# Mutating a minibinder against a DinB-like domain

A glycine in one helix of the target, a DinB-like domain-containing protein, left the backbone open to a neighbouring chain. The starting design, a 70-residue minibinder, laid its third strand across that spot. All structures and binding outcomes here were computed, with no experimental measurements behind them.

Target sequence: MKTELKQDIGTTFGQFSDTVSLFTQSEVNQIPFEGSWTAGQVARHIIKATSGLRQVCEANTQKLAANYDEKIPALQGIFLDFSTKYDSPDFIYPEDREYDKTELISSLQRIEKEMQDIAENYDLTLTCMDFEIPGIGNLTIYELLFFCNVHAKRHLNQLKNIYTVVKN

Starting binder sequence: MKKLYVKFVPMKNNILSIDIFDEDNNFLAAIEMYLSDEEIIATLEEKGVPYYYDEDGRVRTEYSEREYEQ

This is the structural model for those sequences.
Amino acid sequence: MKTELKQDIGTTFGQFSDTVSLFTQSEVNQIPFEGSWTAGQVARHIIKATSGLRQVCEANTQKLAANYDEKIPALQGIFLDFSTKYDSPDFIYPEDREYDKTELISSLQRIEKEMQDIAENYDLTLTCMDFEIPGIGNLTIYELLFFCNVHAKRHLNQLKNIYTVVKN
Amino acid sequence: MKKLYVKFVPMKNNILSIDIFDEDNNFLAAIEMYLSDEEIIATLEEKGVPYYYDEDGRVRTEYSEREYEQ
Repeated sequence: MKTELKQDIGTTFGQFSDTVSLFTQSEVNQIPFEGSWTAGQVARHIIKATSGLRQVCEANTQKLAANYDEKIPALQGIFLDFSTKYDSPDFIYPEDREYDKTELISSLQRIEKEMQDIAENYDLTLTCMDFEIPGIGNLTIYELLFFCNVHAKRHLNQLKNIYTVVKN
Repeated sequence: MKKLYVKFVPMKNNILSIDIFDEDNNFLAAIEMYLSDEEIIATLEEKGVPYYYDEDGRVRTEYSEREYEQ
């Protein structure tokens, strides 16, 4: 359970920060093509989506009688439903285009360590009680980490595509 | 015991973001779901979240799309 999740988090976020490191500071902020995020915006998006997970996992949690992973098939079903409906994410942001490459990498590495620490040291069978996923319900800490890691994997693929375009 | 709050943020290209905040209104995390426009509306109505359509016909809530960094 937790060993595989820790390894997956390490692979995902390790590749994320390694890929960001391949861009120059200028390239991190380069729009690769019309309608696309920059590499910096992709990285910042993931950082914002995951940076507070420890606080989420330390909030109102309860041990319920469900299996720790019972909602994984439903979560995967939502992603399967998505994959045939969209071509690419399309986020439009006001002009504040300057992200610091070193800061992005540091943040990704901190989040990797934080998520791995949660996966190793928290009771992953506890259910987060303060929010529900529409159509699914409350997630265990295991399910929350799994979902956040899969989300990061999808944006890692986006980042790799941006790299290809920016480097020609 | 701290309580978390959820805000629903419709975004472009069939994305509903579920933004998680602490009691001091600090942003903690987001969960992005890819949903049809019909599914987004159904979710907002089920949860009692007010919404409107902007000039471009996009669904908006009080917590419309925003820059993720400050």

The binder's strand made backbone hydrogen bonds to target Gly52 and Ala49, while hydrophobic side chains met target Val56, Phe131, Ile133, Pro134 and Phe147. Every mutation was made in the binder and judged against the current lead, initially the starting design.

## Leucine 28 to phenylalanine

Binder Leu28, on the third strand, made the backbone bond to target Gly52 and rested against Gly52, Gln55 and Val56. Predicted affinity was flagged as sharply down. The mutant could not be placed reliably on the target, perhaps because a rigid ring was too bulky so close to the helix, and it was dropped.

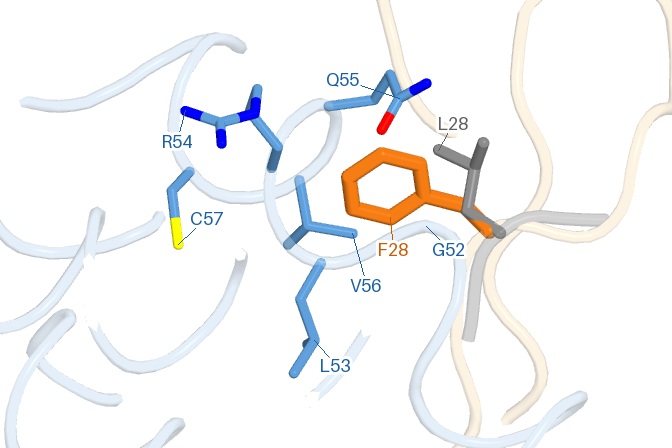
Leucine 28 to phenylalanine, overlaid on the earlier pose near Gly52, Gln55 and Val56, with the old side chain gray, the new one orange and target residues blue. Here and below, any dashes link polar atoms that lie close in one sampled model; some don't hold up in repeat predictions, and the text doesn't count them.

## Glutamate 67 to glutamine

Binder Glu67, in a loop, only grazed target Lys48 and Tyr93. The predicted affinity with glutamine roughly equalled that of the current lead, which stayed. A backbone hydrogen bond to target Lys48 appeared, while binder Met1 left target Asn60. The charge seemed dispensable.

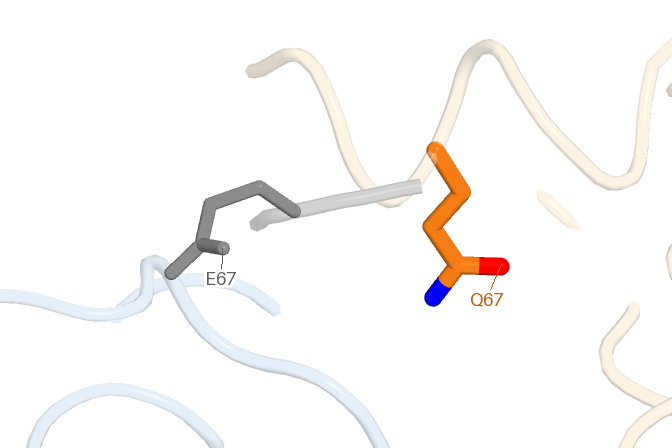
Glutamate 67 to glutamine, with the old binder overlaid on the new pose and no target residue close enough to draw.

## Lysine 12 to tyrosine

Binder Lys12, on the first strand, lay against target Asp90. As far as predicted binding went, tyrosine was neutral and was not kept. It leaned on the same aspartate, suggesting that a positive charge was not essential there.

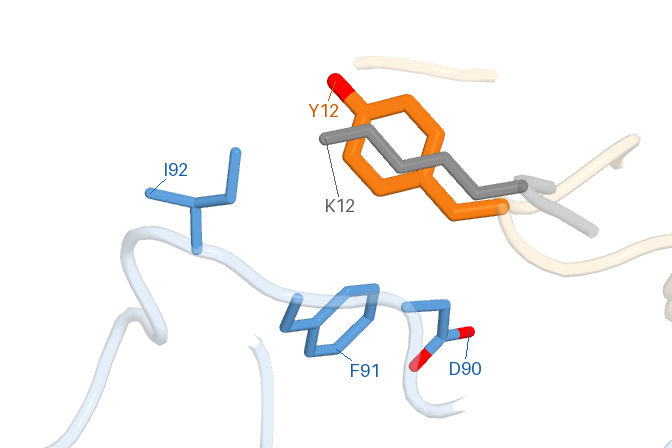
Lysine 12 to tyrosine beside target Asp90, Phe91 and Ile92.

## Lysine 3 to glutamate

Binder Lys3, a loop residue, brushed target Asp130. According to the prediction, the mutant bound much like the current lead, which remained. Glu3 made no lasting contact. Binder Lys12 gained a salt bridge to target Asp90, possibly offsetting the loss of Leu4's backbone bond to target Asp130 and Tyr34's contact with target Phe82.

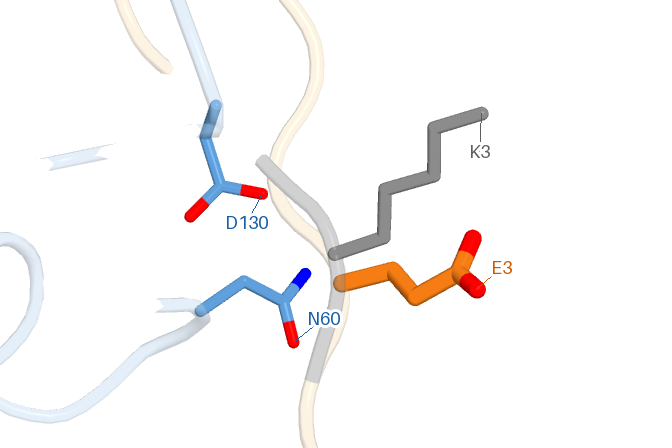
Lysine 3 to glutamate near target Asn60 and Asp130.

## Glutamate 67 to leucine

Binder Glu67 still only skimmed target Lys48 and Tyr93. The leucine mutant probably bound about as strongly, by the prediction, and was set aside. Leu67 found no stable partner, although the pose shifted and binder Asn13 hydrogen-bonded to target Asp87.

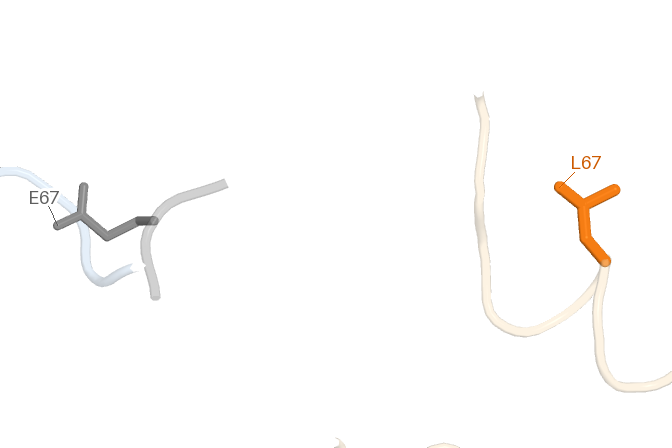
Glutamate 67 to leucine, with the old binder overlaid on the new pose and no target residue within drawing range.

## Tyrosine 34 to proline

Binder Tyr34, at the end of the third strand, touched target Phe82 and Arg154. With proline, the binder ended up binding better in the prediction, and this mutant became the current lead.

Pro34 settled against target Ile78 and Phe82. Binder Ile15 also reached Phe82, Met33 traded target Pro134 for Phe147, and Leu35 took over Pro134. The compact ring, which restricts the backbone, may have seated this stretch more snugly on hydrophobic surface.

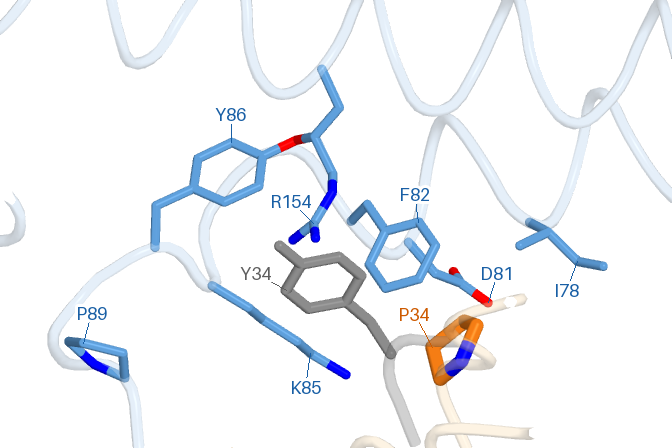
Tyrosine 34 to proline among target Ile78, Phe82 and Arg154.

## Methionine 11 to leucine

Binder Met11, on the first strand, touched target Asp90. Predicted affinity was flagged as flat, and methionine stayed. Leu11 lost the contact, which probably offered little, since a carboxylate is a poor partner for a nonpolar side chain.

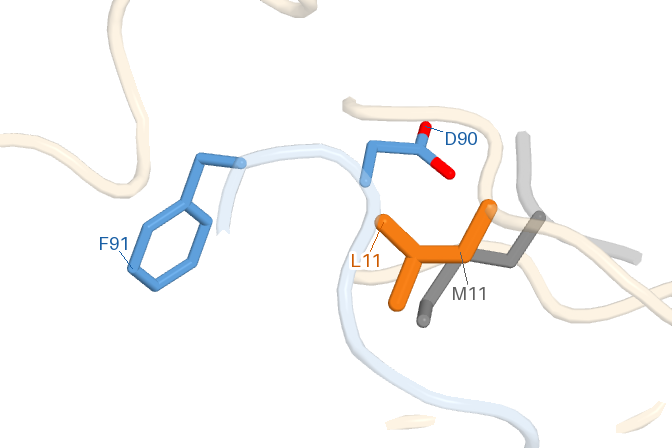
Methionine 11 to leucine near target Asp90 and Phe91.

## Leucine 28 to alanine

Binder Leu28 covered target Gly52, Gln55 and Val56. The predicted affinity with alanine trailed that of the current lead, so leucine stayed. The backbone bond to Gly52 survived, but the packing vanished, and a new contact between binder Pro34 and target Tyr86 did not compensate. A methyl group was apparently too small to cover this patch.

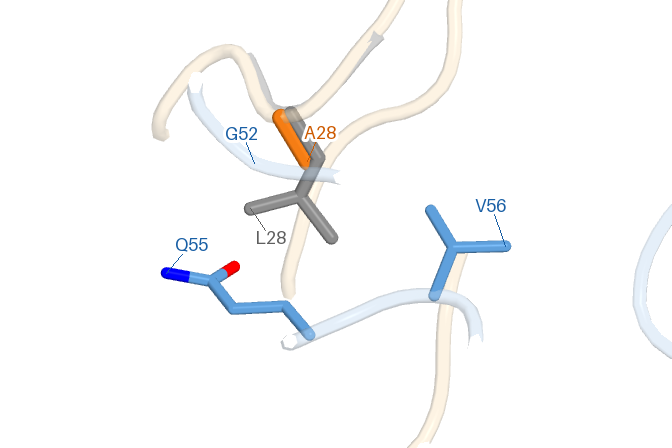
Leucine 28 to alanine beside target Gly52, Gln55 and Val56.

## Proline 34 to leucine

Binder Pro34 sat against target Ile78 and Phe82. For predicted binding, leucine was detrimental, and proline was retained. Leu34 exchanged both hydrophobic partners for the charged target Asp81. As with tyrosine, the longer side chain seemed a poorer fit, and the backbone had lost proline's restraint.

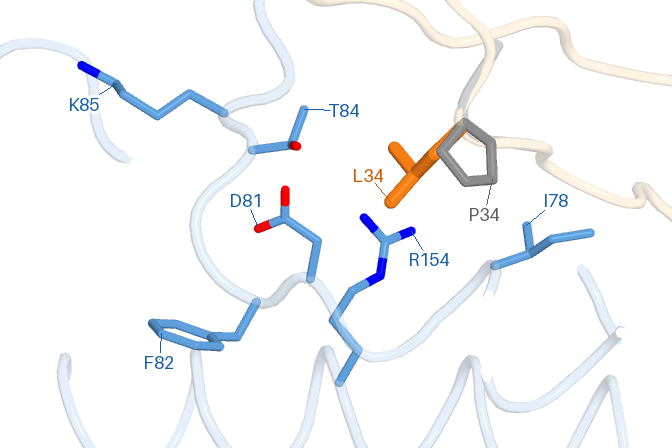
Proline 34 to leucine near target Ile78, Asp81 and Phe82.

## Lysine 12 to phenylalanine

Binder Lys12 touched target Asp90 and shared a backbone hydrogen bond with it. The mutant was predicted to bind no differently from the current lead and was not adopted. Phe12 moved onto target Ile92, apparently swapping one modest contact for another.

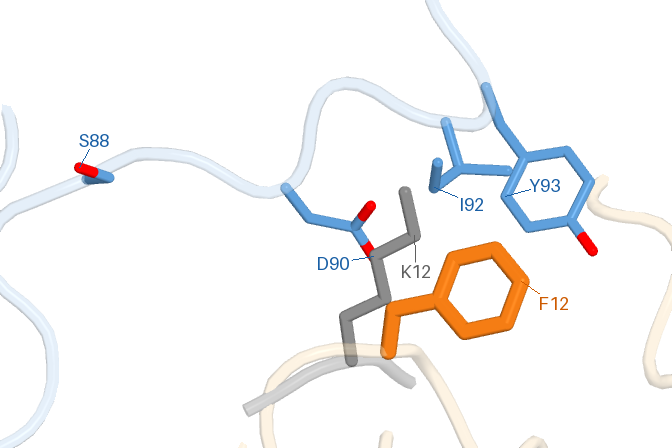
Lysine 12 to phenylalanine near target Asp90 and Ile92.

## Leucine 4 to tyrosine

Binder Leu4, in the N-terminal loop, nestled among target Val56, Ala59 and Asp130, with a backbone hydrogen bond to Asp130. The tyrosine mutant probably bound far less strongly, by the prediction, and was discarded. No dependable pose emerged, so crowding by the large ring was only a guess at the cause.

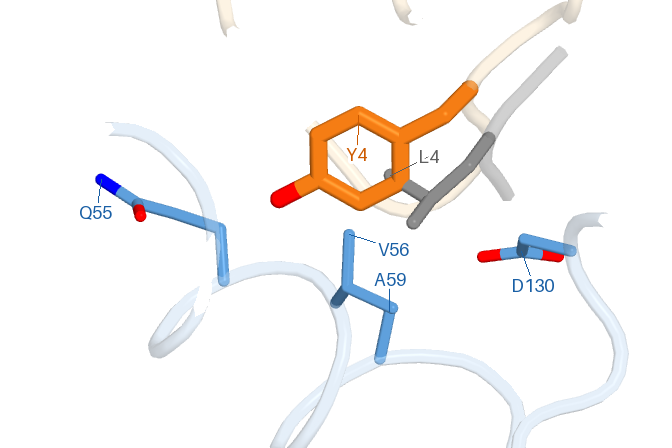
Leucine 4 to tyrosine near target Val56, Ala59 and Asp130.

## Lysine 2 to glutamine, lysine 12 to phenylalanine, alanine 30 to valine and lysine 47 to methionine

Binder Lys2 grazed target Ala59, Asn60 and Asp130, and Lys12 met target Asp90. Ala30, on the third strand, lay on target Ala49 and bonded to its backbone, while the helical Lys47 formed a salt bridge with target Glu132.

With these four mutations, the binder ended up far worse in predicted binding, had no reliable pose, and was dropped. Phe12 had been neutral alone, which cast suspicion on the others. Valine may have crowded the backbone pairing, and methionine could not form the salt bridge, but neither was tested separately.

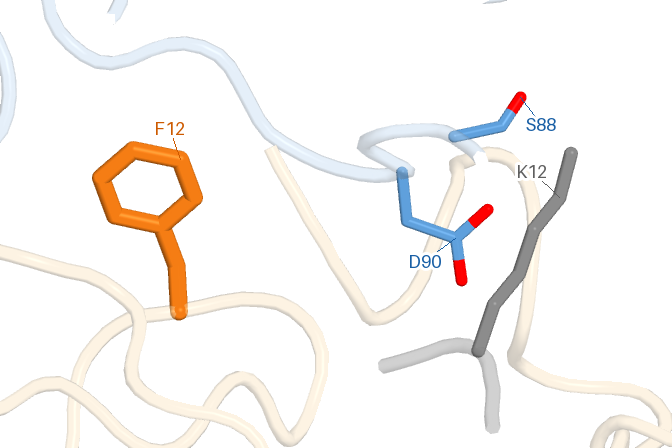
Lysine 12 to phenylalanine, overlaid on the earlier pose near target Ser88 and Asp90.

## Methionine 1 to proline, phenylalanine 8 to tyrosine, alanine 29 to isoleucine and methionine 33 to leucine

Binder Met1 and Phe8 had no lasting target contacts. On the third strand, Ala29 only brushed target Lys48, Ala49, Leu53 and Val56, while Met33 touched target Ile78, Ile133 and Phe147. Predicted affinity was flagged as up, and the current lead took on all four mutations.

Ile29 fitted against target Ala49, Thr50, Gly52, Leu53 and Val56. Pro1 reached target Asn60, Tyr8 stayed clear, and Leu33 met target Ile133, Pro134 and Phe147, while binder Leu35 left Pro134. Filling the space over the helix was a plausible explanation, though no single mutation could be credited.

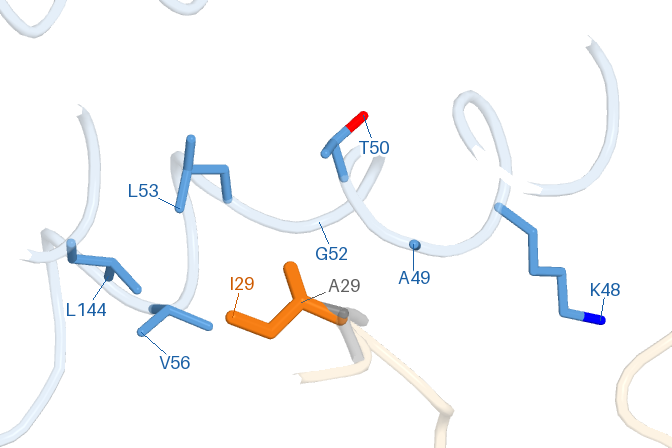
Alanine 29 to isoleucine among target Ala49, Thr50, Gly52, Leu53 and Val56.

## Valine 6 to proline

Binder Val6, on the first strand, rested on target Phe131. The predicted affinity with proline exceeded that of the current lead, and the mutation was carried forward. Pro6 kept the same partner, while binder Lys12 picked up packing on target Asp90 and Asn13 left target Asp87. These contacts did not explain the gain, which might have reflected a stiffer backbone.

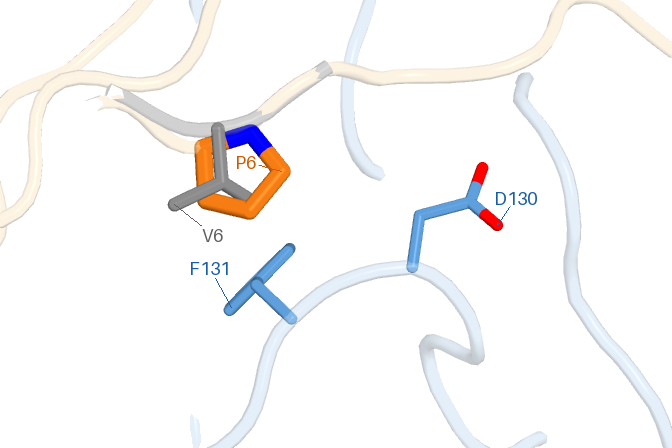
Valine 6 to proline beside target Asp130 and Phe131.

## Leucine 28 to serine

Binder Leu28 still lay over target Gly52, Gln55 and Val56. As far as predicted binding went, serine was detrimental and was rejected. Ser28 kept the backbone pairing and added hydrogen bonds to target Ser51, Gly52 and Gln55, but lost the packing. The binder's N-terminal loop also lost its bonds to target Asn60 and Asp130, despite small packing gains elsewhere. Polar contacts apparently could not replace a well-sized hydrophobic side chain.

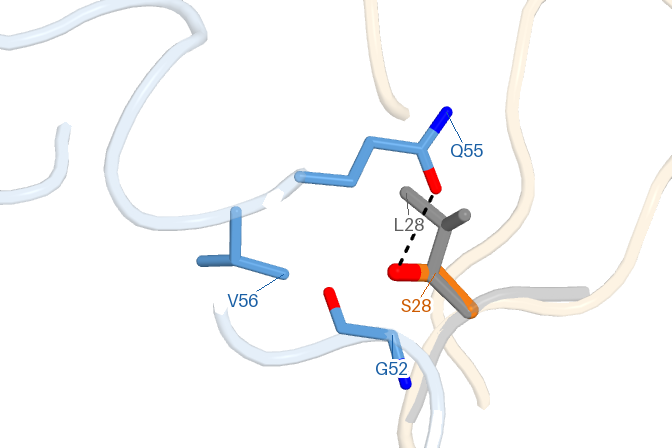
Leucine 28 to serine beside target Gly52, Gln55 and Val56.

## Isoleucine 29 to phenylalanine

Binder Ile29 touched target Ala49, Thr50, Gly52, Leu53 and Val56. According to the prediction, the mutant bound worse than the current lead, so isoleucine stayed. Phe29 stretched to target Leu144 and Cys148 but gave up Ala49 and Gly52, and binder Phe27 left target Lys48. The longer reach may have spoiled the strand's close fit on the helix.

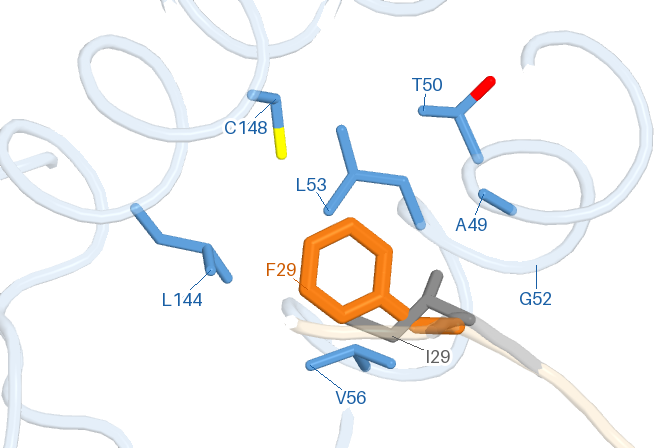
Isoleucine 29 to phenylalanine among target Ala49, Gly52, Leu53, Leu144 and Cys148.

## Lysine 3 to alanine, lysine 12 to alanine, glutamate 32 to leucine and glutamine 70 to lysine

Binder Lys3 skimmed target Asp130, Lys12 had a salt bridge with target Asp90, and Gln70 was free. Glu32, on the third strand, hydrogen-bonded to target His45 and His151 and paired with Arg154.

The mutant probably bound about as strongly, by the prediction, and was not kept. Ala3 still skimmed Asp130, Ala12 and Lys70 had no lasting partners, and Leu32 only leaned on His45. The lost polar bonds may have added little over hydration by water, although opposing effects could have cancelled.

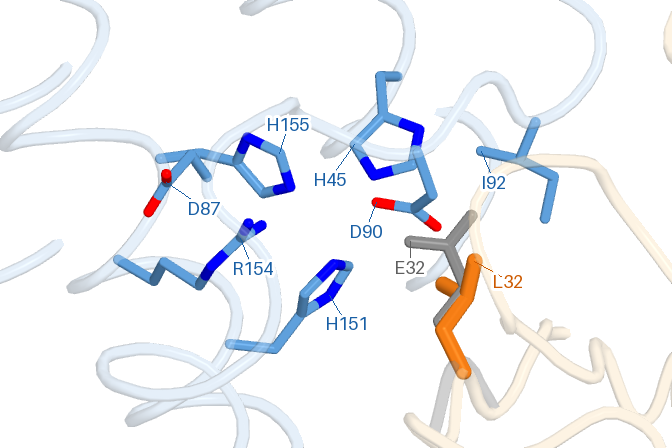
Glutamate 32 to leucine near target His45, His151 and Arg154.

## Leucine 4 to histidine

Binder Leu4 now touched target Val56, Ala59, Asp130 and Phe131. With histidine, the binder ended up binding worse in the prediction, and leucine remained. His4 hydrogen-bonded to Asp130 but lost Val56 and Phe131, and binder Lys12 no longer packed against target Asp90. Like tyrosine, this polar ring seemed ill-suited to a niche that took an aliphatic side chain.

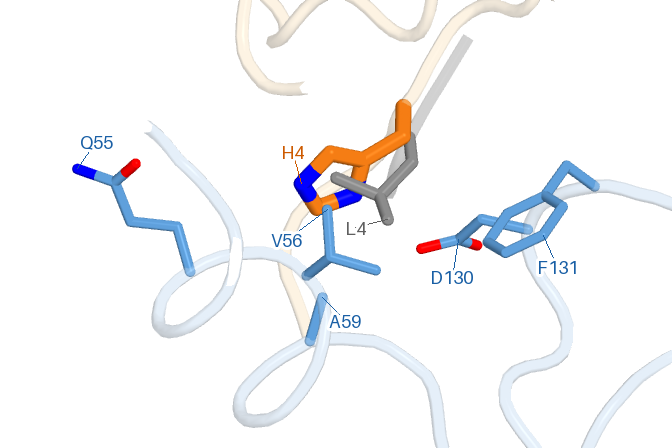
Leucine 4 to histidine near target Val56, Ala59, Asp130 and Phe131.

## The best design and what the target favored

The best design carried Pro1, Pro6, Tyr8, Ile29, Leu33 and Pro34. It had a confidently modelled interface and was predicted to bind far better than the starting design.

Final binder sequence: PKKLYPKYVPMKNNILSIDIFDEDNNFLIAIELPLSDEEIIATLEEKGVPYYYDEDGRVRTEYSEREYEQ

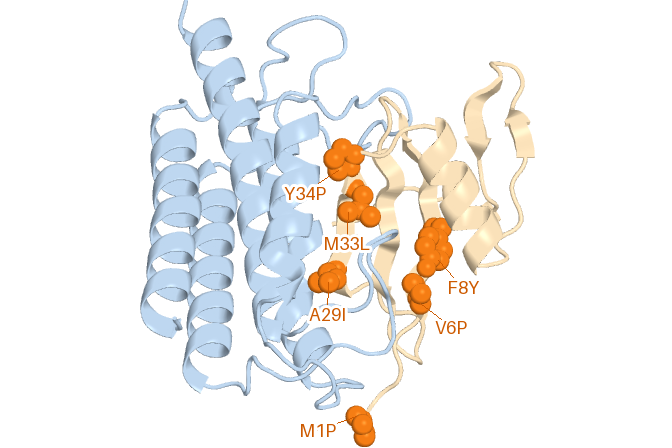
The whole final complex, with the target pale blue, the binder pale orange and the side chains that differ from the start as orange spheres.

The predictions favored a strand bonded to the backbone of target Ala49 and Gly52, with closely fitting aliphatic side chains around it: binder Leu28 and Ile29 on that helix, and Leu4 between target Val56 and Phe131. Proline was preferred at binder position 6, on target Phe131, and at position 34, on target Ile78 and Phe82. Binder Ile31 and Leu33 covered the hydrophobic patch around target Ile133 and Phe147, while Ala30 lay on target Ala49 and Lys47 paired with target Glu132, though none of these was varied alone.

Binder positions 3, 11, 12 and 67 tolerated substitution without predicted gain. The predictions argued against aromatic rings at positions 4, 28 and 29, against shrinking Leu28, and against trading hydrophobic fit for extra hydrogen bonds.